The residue to watch on this target is a glutamate. It sits on a helix, right beside an exposed strand whose backbone is open to hydrogen bonding, so a binder here has to deal with a negative charge and a strip of backbone at the same time. The target is a lasso peptide biosynthesis PqqD family chaperone from Oscillatoriales, and the binder is a nanobody. Everything below about structure or binding was computed by models; none of it was measured at the bench.

Target sequence: MITQQSVVTIAPDRLASELEGEMVVLDLKSGAYYGLNEVGTDIWKAIEEPKSVSEVIEIVVTKYDVEKEQCKQDTIALLQELEATGLIEVKDAAMA
Starting nanobody sequence: QVQLVESGGGLVQAGGSLRLSCAASGRTESIATMGWFRQAPGKEREFVAAILVATGNTYYADSVKGRFTISRDNAKNTVYLQMNSLKPEDTAVYYCAATNSISTGARSKADYDYWGQGTQVTVSS

Co-folded model of the target and the binder:
Amino acid sequence: MITQQSVVTIAPDRLASELEGEMVVLDLKSGAYYGLNEVGTDIWKAIEEPKSVSEVIEIVVTKYDVEKEQCKQDTIALLQELEATGLIEVKDAAMA
Amino acid sequence: QVQLVESGGGLVQAGGSLRLSCAASGRTESIATMGWFRQAPGKEREFVAAILVATGNTYYADSVKGRFTISRDNAKNTVYLQMNSLKPEDTAVYYCAATNSISTGARSKADYDYWGQGTQVTVSS
Repeated sequence: MITQQSVVTIAPDRLASELEGEMVVLDLKSGAYYGLNEVGTDIWKAIEEPKSVSEVIEIVVTKYDVEKEQCKQDTIALLQELEATGLIEVKDAAMA
Repeated sequence: QVQLVESGGGLVQAGGSLRLSCAASGRTESIATMGWFRQAPGKEREFVAAILVATGNTYYADSVKGRFTISRDNAKNTVYLQMNSLKPEDTAVYYCAATNSISTGARSKADYDYWGQGTQVTVSS
């Protein structure tokens, strides 16, 4: 379960290429490829080094100047989808 | 390449129900989101519902919340739209759509890469 204290990072064996502000990510094991829109691309680039979910939310809220609570919910949902797809790894900070 | 084929459209009385199906074939392993749109005569194609493949999370247009349910058979690459309590204003051509893009806000036709041919739903009063 992803919380604001969780730490996210890019999963191994993924190749990413950015074109015109949008990312395409290739899963080397399955051959599947996925697109990320502008917001998803910003998140991907931010977590190239591990970051807490709260840090990711702040980056998105600051850049897009949008309603904060909705942005938080959408960001967490996007991170959940990325984890479930296998593109990111999530580590809970509960034991820290 | 992905091909989408809709089925299940038809004529139904107001208050009735229909279930639409959309079968995906081709290179389906990269599909991240599937959804339904509709286009009534003289109107723009509008968002109806979407389902995220990995989590199963669903999203609906306000006009259909509580009446329509999107679901997916993970094993068959098939998405369904259960339409209950149908109204004459639900009359439209319904289109299945899919995208490889991972997003929780794919509510615009521009967000979708692949489209079906459409199936007519007509709700008589």

Numbering runs sequentially along each chain, so it won't match the usual antibody schemes. The glutamate is the target's E81, and the strand runs from A32 to L36. In the starting design, CDR1 reached the strand: binder R27 and S30 used their side chains to hydrogen-bond to the backbone of target G31 and Y33, and E29 packed against A32. CDR2 sat over E81, with L52, A54 and T55 all touching it. In CDR3, N100 and I102 paired backbone to backbone with target G35, while I102 also packed against Y34, E81, L82 and T85. T104 rested on A77 and L78.

Round 1, T55R plus T104K on the target: probable impairment. In the parent sequence, T55 hydrogen-bonded to E81 through both backbone and side chain, and T104 sat against nonpolar A77 and L78. The model couldn't place either replacement reliably. An arginine near E81 sounds attractive, but the lysine put a charge where T104 had nonpolar neighbors, which may have hurt. The two weren't separated, and the parent sequence stayed as it was.

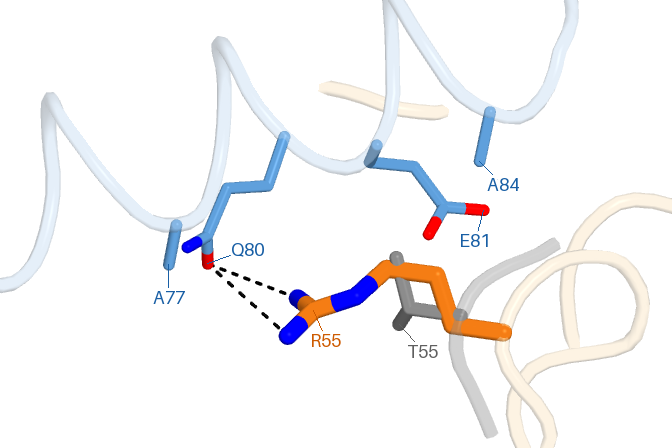
Close-up of T55R, with the old side chain in gray, the new one in orange and target residues A77, Q80, E81 and A84 in blue. The close-ups each come from a single predicted structure, whose polar contacts are dashed; the text goes by what most predictions agree on, which may be fewer bonds.

Round 2 was S30I alone. Following S30I, predicted binding to the target was reduced. The serine's side chain had been hydrogen-bonding to the backbone of target Y33. Isoleucine has no polar group to do that, which probably explains the loss, although the model gave no dependable position for the new residue. The mutation was dropped.

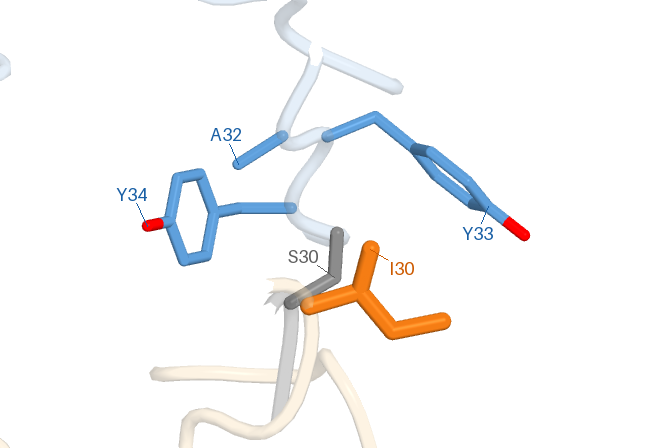
Close-up of S30I, with target residues A32, Y33 and Y34.

Round 3 combined E29W, S30Q, T55N and N100H. If all four are applied to the binder, binding will go down, and by a lot, according to the model. The parent sequence had E29 on A32, S30 on the backbone of Y33, T55 on E81 and N100 paired with G35. None of the replacements got a trustworthy placement, so I wouldn't pin the drop on any one of them. The parent sequence was kept.

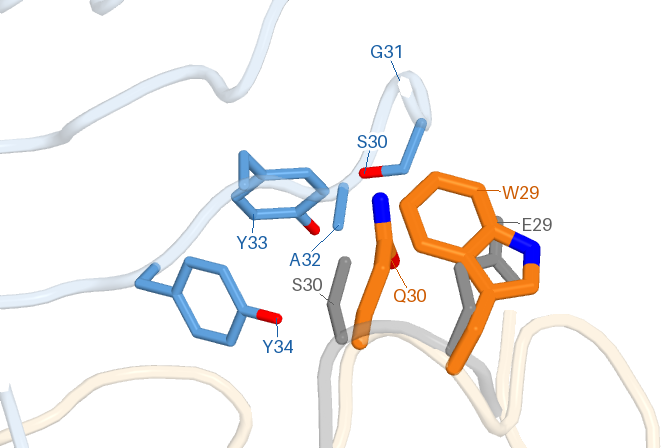
E29W and S30Q laid onto the earlier design's pose, with target residues S30, G31, A32, Y33 and Y34.

Round 4 was A54D, T55E and Y59G. With these, the binder may well bind the target much less avidly, as predicted. A54 and T55 both contacted E81, whereas Y59 only grazed A77. Two new acids next to an existing acid should repel it, and that's my best inference, though the contacts of the variant itself couldn't be resolved. All three mutations were discarded.

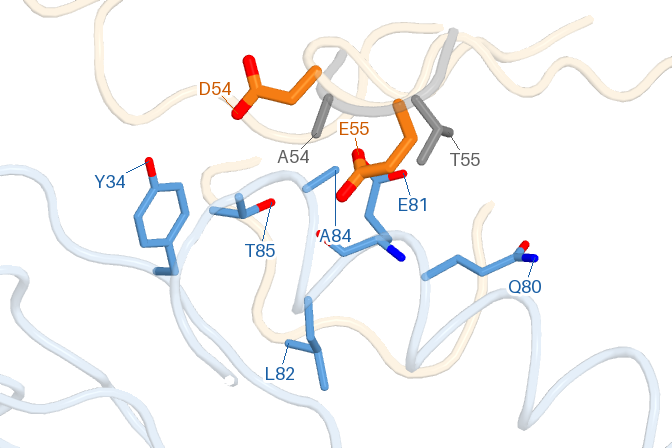
T55E and A54D laid onto the earlier design's pose, with target residues Y34, Q80, E81, L82, A84 and T85.

Round 5, L52K plus V53W on the target: probable improvement. L52 had packed on E81, and K52 did too, now with a positive charge facing a negative one, which is the likely attraction. W53 made no steady contact with the target. Elsewhere, A32 gained packing on Y34 and the side chain of S103 reached the backbone of N37, while A54 lost its backbone hydrogen bond to E81. The pair was never split, so the lysine can't claim all the credit. Both mutations went into the parent sequence.

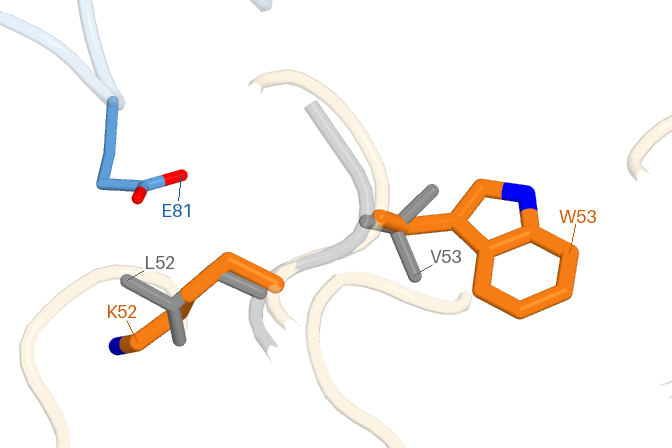
Close-up of L52K and V53W, with target residue E81.

Round 6 changed E29S, T33A, S101R and S103G. Following these four, predicted binding to the target was enhanced. S29 swapped E29's packing on A32 for a backbone hydrogen bond to Y34, and R101 packed on G35, which S101 had only brushed. A33, like T33, touched nothing. S103 had packed on L36 and L78 and hydrogen-bonded to N37; G103 gave that up for a backbone hydrogen bond to E81. K52 now formed a salt bridge with E81, a plausible contributor, even as T55 lost its contacts there. Which of the four mattered is unknown, and all were carried forward.

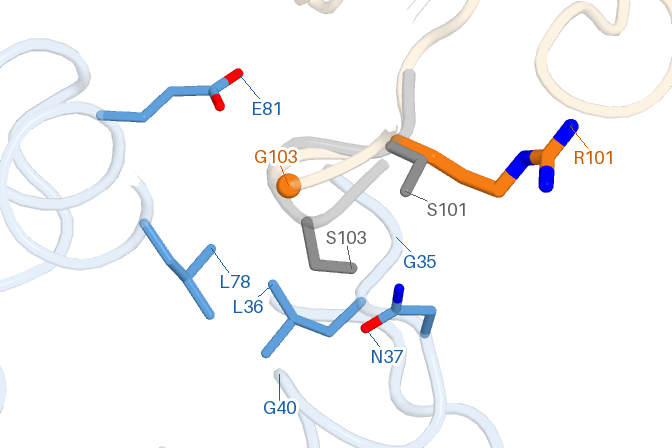
Close-up of S103G and S101R, with target residues G35, L36, N37, G40, L78 and E81.

Round 7 tried S29E, S30R and A32V. If these are applied to the binder, binding will go down sharply, on the model's estimate. S29's backbone hydrogen bond to Y34 disappeared. R30 still packed on Y33 as S30 had, but without the hydrogen bond to that residue's backbone, and that loss is a reasonable suspect. V32 actually packed on Y34 where A32 had only skimmed it. With three changes in play, the blame is shared, and the parent sequence stood.

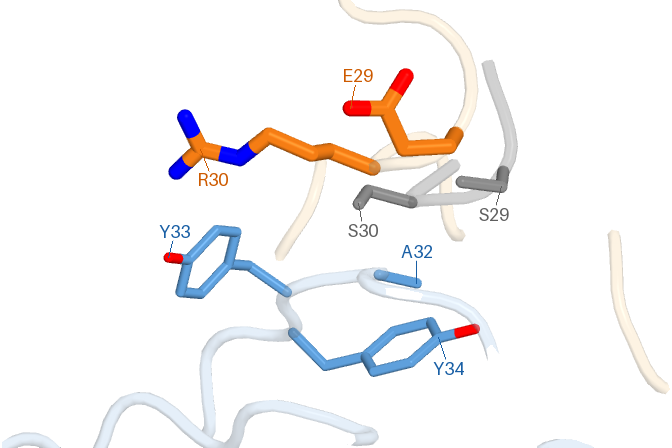
Close-up of S30R and S29E, with target residues A32, Y33 and Y34.

Round 8 paired S30V with N100E. With them, the binder may well bind the target far less avidly, as modelled. V30 couldn't replace the serine's hydrogen bond and hardly met Y33, while E100 lost the backbone pairing with G35. I102 and G103 picked up backbone hydrogen bonds to N37, evidently not enough to compensate. The lost hydrogen bonding to the strand is the likely problem, though the two mutations weren't tested apart. Neither was kept.

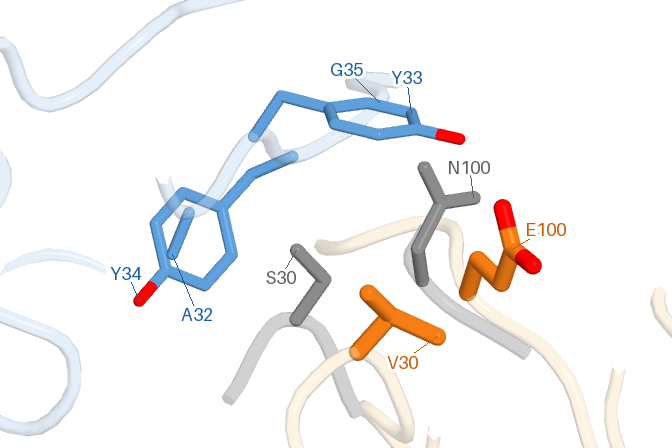
Close-up of S30V and N100E, with target residues A32, Y33, Y34 and G35.

Round 9, A32H on the target: probable impairment, and a large one. This is a useful warning against counting contacts. A32 had lightly touched Y34 and E81; H32 packed on E81 and hydrogen-bonded to it, and the prediction still fell badly. The listed contacts don't explain it. Histidine is much bulkier than alanine, so crowding is possible, but that's a guess. A32 stayed.

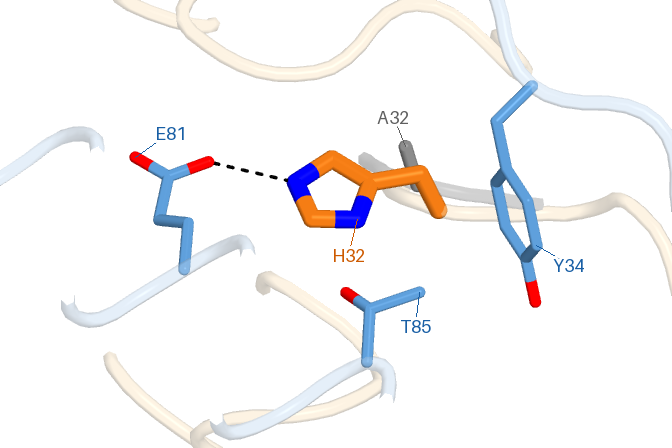
Close-up of A32H, with target residues Y34, E81 and T85.

Round 10 was S30L, K52A and A54P. Following this trio, predicted binding to the target was strongly reduced. The parent sequence had S30 on Y33, K52 in its salt bridge with E81, and A54 packed on A84 and T85. The model had no firm placement for any replacement. Alanine can't carry lysine's charge, so losing the salt bridge probably contributed, alongside whatever the other two did. All three were rejected.

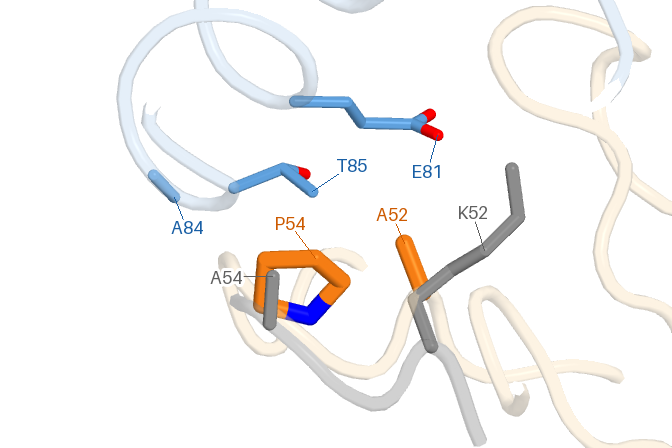
Close-up of A54P and K52A, with target residues E81, A84 and T85.

Round 11 was the single mutation D111F, late in CDR3. If D111F is applied to the binder, binding will go up, the model says. Neither D111 nor F111 touched the target steadily, so any benefit must be indirect. Nearby in the interface, A32 packed on Y34, and N100 packed on Y34 and put its side chain on the backbone of Y33, while R101 lost its packing on G35. Why a swap at 111 would do this isn't clear from the contacts. F111 joined the parent sequence.

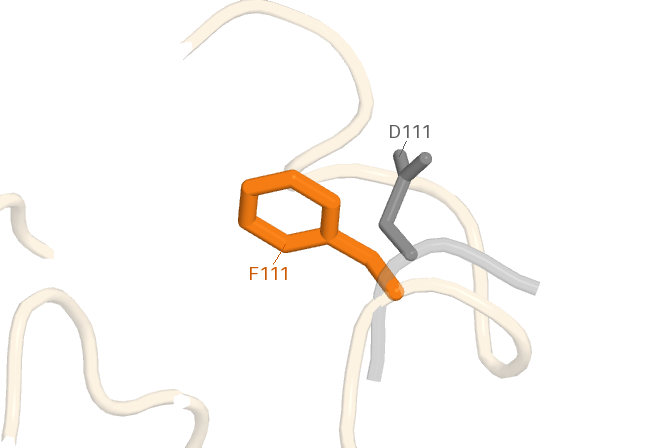
Close-up of D111F, with no target residue close enough to be drawn.

Round 12 combined K52H and G103N. With both, the binder may well bind the target much less avidly, by prediction. K52 had its salt bridge to E81 and G103 its backbone hydrogen bond to the same residue; neither replacement could be positioned with any certainty. Histidine is often uncharged near neutral pH, so a weaker attraction to E81 is one possible cause. G103N may be equally to blame. The parent sequence was unchanged.

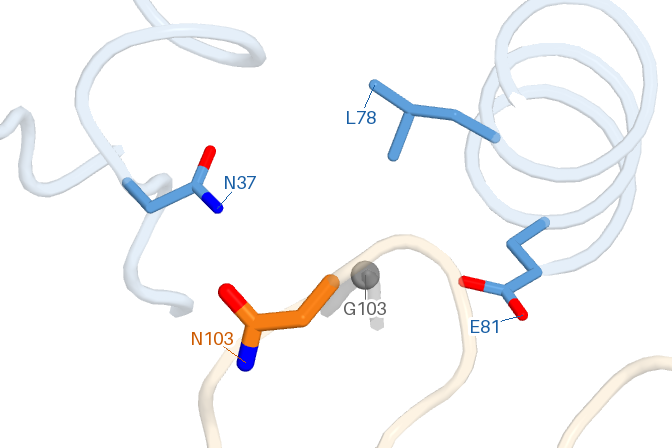
Close-up of G103N, with target residues N37, L78 and E81.

Round 13, S30R on its own against the target: probable impairment, again large. R30 kept the packing on Y33 but lost the serine's hydrogen bond to its backbone, the likeliest culprit. S29's hydrogen bond to Y34 and A32's packing on Y34 went too. New contacts from T55 to Q80, and from I102 and T104 to N37, didn't rescue it. S30 was retained.

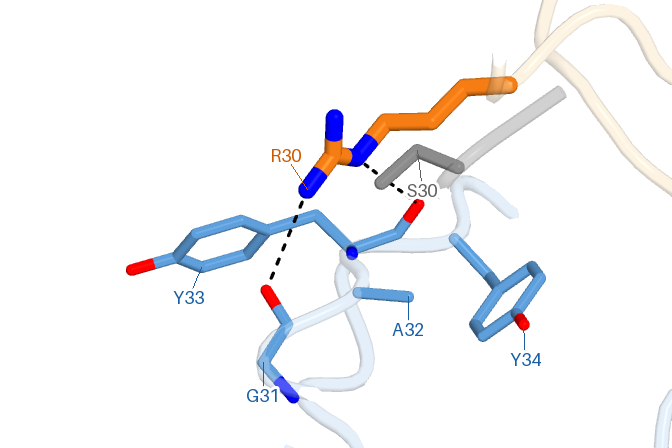
Close-up of S30R, with target residues G31, A32, Y33 and Y34.

Round 14 was S29G. Following S29G, predicted binding to the target was essentially unaltered. S29's backbone hydrogen bond to Y34 was gone, and G29 merely skimmed A32 and Y34. That bond was apparently worth little here. With nothing gained, S29 stayed in the parent sequence.

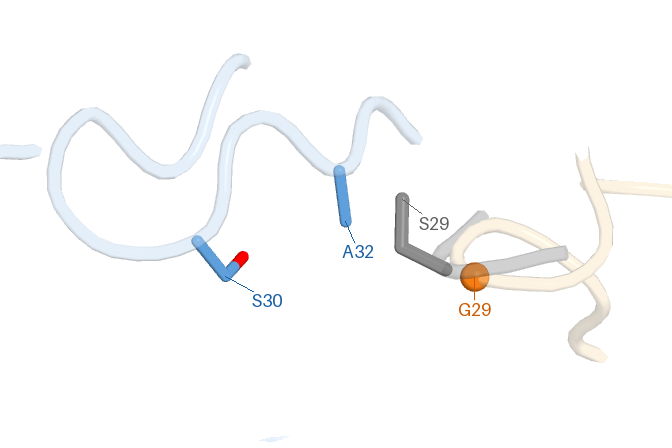
Close-up of S29G, with target residues S30 and A32.

Round 15 put together S29E, K52I, W53V and F111D. If these are applied to the binder, binding will go down, according to the model. E29 kept the backbone hydrogen bond to Y34 and added packing on A32. I52 still packed on E81 but, being uncharged, lost the salt bridge, a probable factor. V53 and D111 made no steady contact, just like the residues they replaced, though N100 lost its contacts with Y33's backbone and Y34. No single mutation can be singled out, and none was adopted.

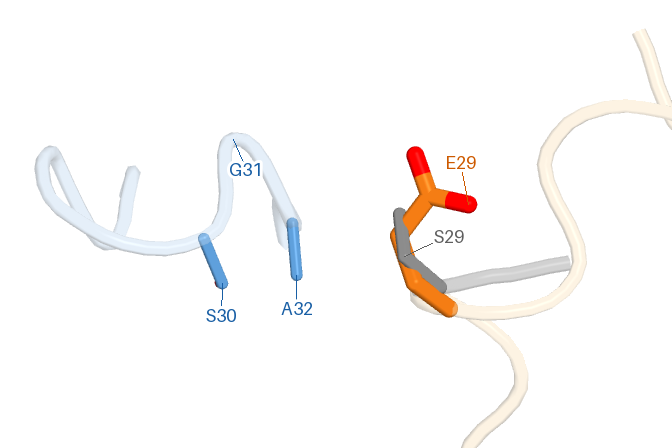
Close-up of S29E, with target residues S30, G31 and A32.

Round 16 was S29V plus I102L. With these, the binder may well bind the target just as before, as computed. V29 made no steady contact. L102 kept the backbone pairing with G35 and the packing on Y34, L36 and E81, but let go of L82 and T85. Leucine and isoleucine are similar in size and greasiness, which fits a flat result. The parent sequence kept S29 and I102.

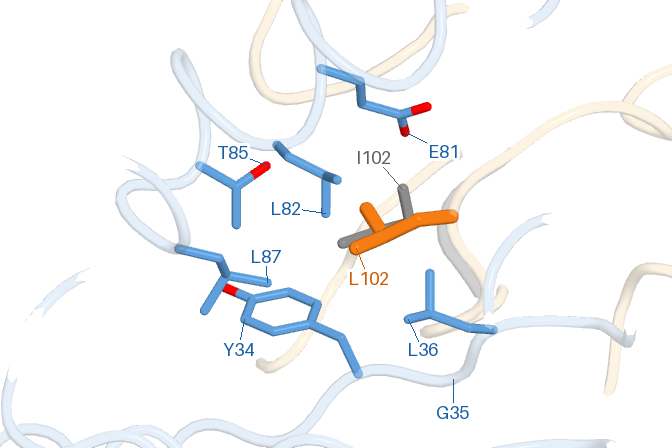
Close-up of I102L, with target residues Y34, G35, L36, E81, L82, T85 and L87.

Round 17, S30P, A54S, R101A and I102Y on the target: probable impairment, by a wide margin. The whole pose shifted. P30 had no side-chain hydrogen bond to offer Y33, S54 barely met A84 and T85, and A101 moved onto N37. Y102 kept its pairing with G35 but lost Y34 and L36. Tyrosine's bulk may not suit that spot, but four mutations moved together, so that's only a suspicion. All were dropped.

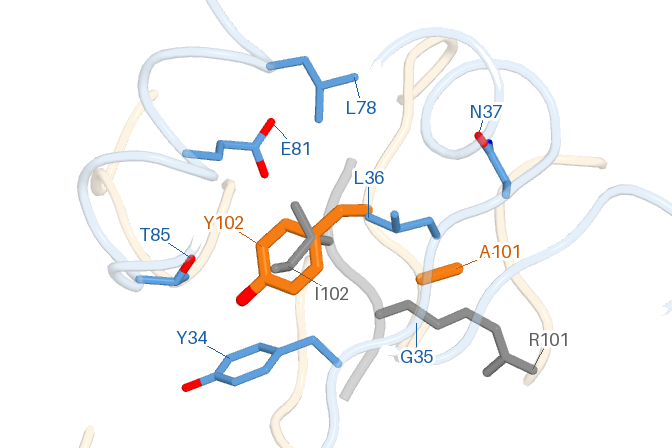
Close-up of I102Y and R101A, with target residues Y34, G35, L36, N37, L78, E81 and T85.

Round 18 was I102L, T104S and A110S. Following these, predicted binding to the target was enhanced. L102 kept G35, Y34, L36 and E81 while losing L82 and T85, as in round 16. S104 only grazed N37 and D74, and S110 touched nothing. Hydrogen bonds from S29 to Y34 and from N100 to Y33 were lost as well, so the contacts don't account for the gain. All three mutations were carried forward.

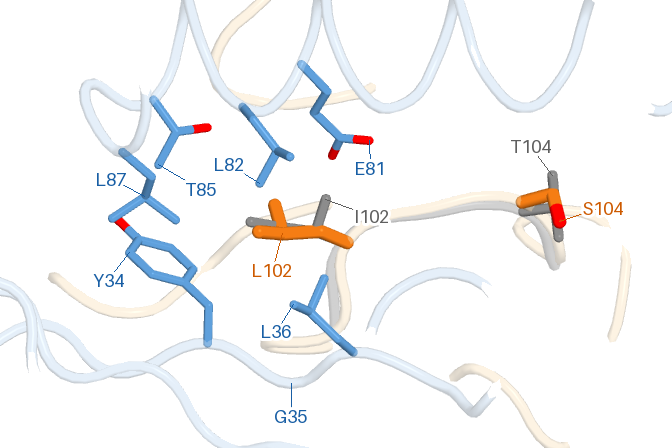
Close-up of I102L and T104S, with target residues Y34, G35, L36, E81, L82, T85 and L87.

Round 19 was N100H. If N100H is applied to the binder, binding will stay flat, by the model's reckoning. H100 held on to the backbone pairing with G35 and the packing on Y33, losing only Y34. Keeping that pairing probably matters more than which of these two side chains is present. N100 remained.

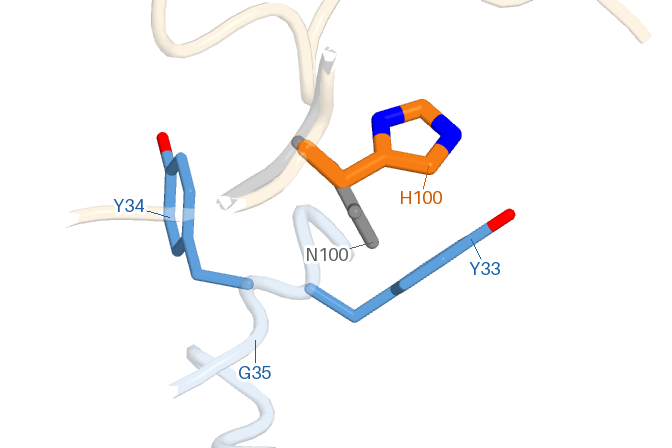
Close-up of N100H, with target residues Y33, Y34 and G35.

That leaves the parent from round 18 as the best design, predicted to bind far better than the starting one. It carries E29S, T33A, L52K, V53W, S101R, I102L, S103G, T104S, A110S and D111F.

Final nanobody sequence: QVQLVESGGGLVQAGGSLRLSCAASGRTSSIAAMGWFRQAPGKEREFVAAIKWATGNTYYADSVKGRFTISRDNAKNTVYLQMNSLKPEDTAVYYCAATNRLGSGARSKSFYDYWGQGTQVTVSS

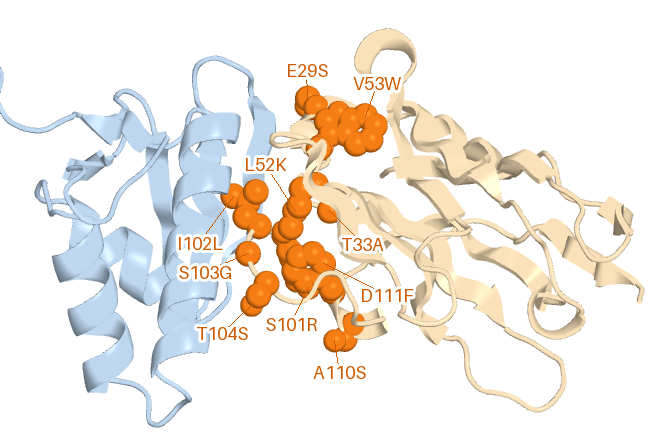
The whole final complex, with the target in pale blue, the binder in pale orange and the side chains that differ from the start shown as orange spheres.

So what does this target want? The predictions favor a small, hydrogen-bonding serine at binder position 30, facing the backbone of Y33. Every replacement tried there lost, and isoleucine and arginine lost on their own. Position 32 favors a small alanine: histidine alone was costly despite touching E81, and valine failed only in company.

Over E81, the predictions favor a lysine at position 52. Swaps to alanine, histidine and isoleucine all came out worse, though always alongside other mutations. Next door, a small, neutral alanine at 54 and the original threonine at 55 look safest, and I'd avoid adding acids there; again, those positions were only tested in combinations.

In CDR3, position 100 should preserve its backbone pairing with G35. Asparagine and histidine did equally well, while glutamate lost the pairing and failed together with S30V. Position 102 wants a mid-sized aliphatic side chain, leucine or isoleucine, against Y34, L36 and E81; tyrosine did badly, but in a crowd. Glycine at 103 offers E81 a backbone hydrogen bond, with its own contribution unproven.

Position 29 looks forgiving, since glycine matched serine. Phenylalanine at 111 helped by itself without touching the target, so don't ignore residues outside the contact list. And as A32H showed, an extra contact with E81 isn't automatically a better binder.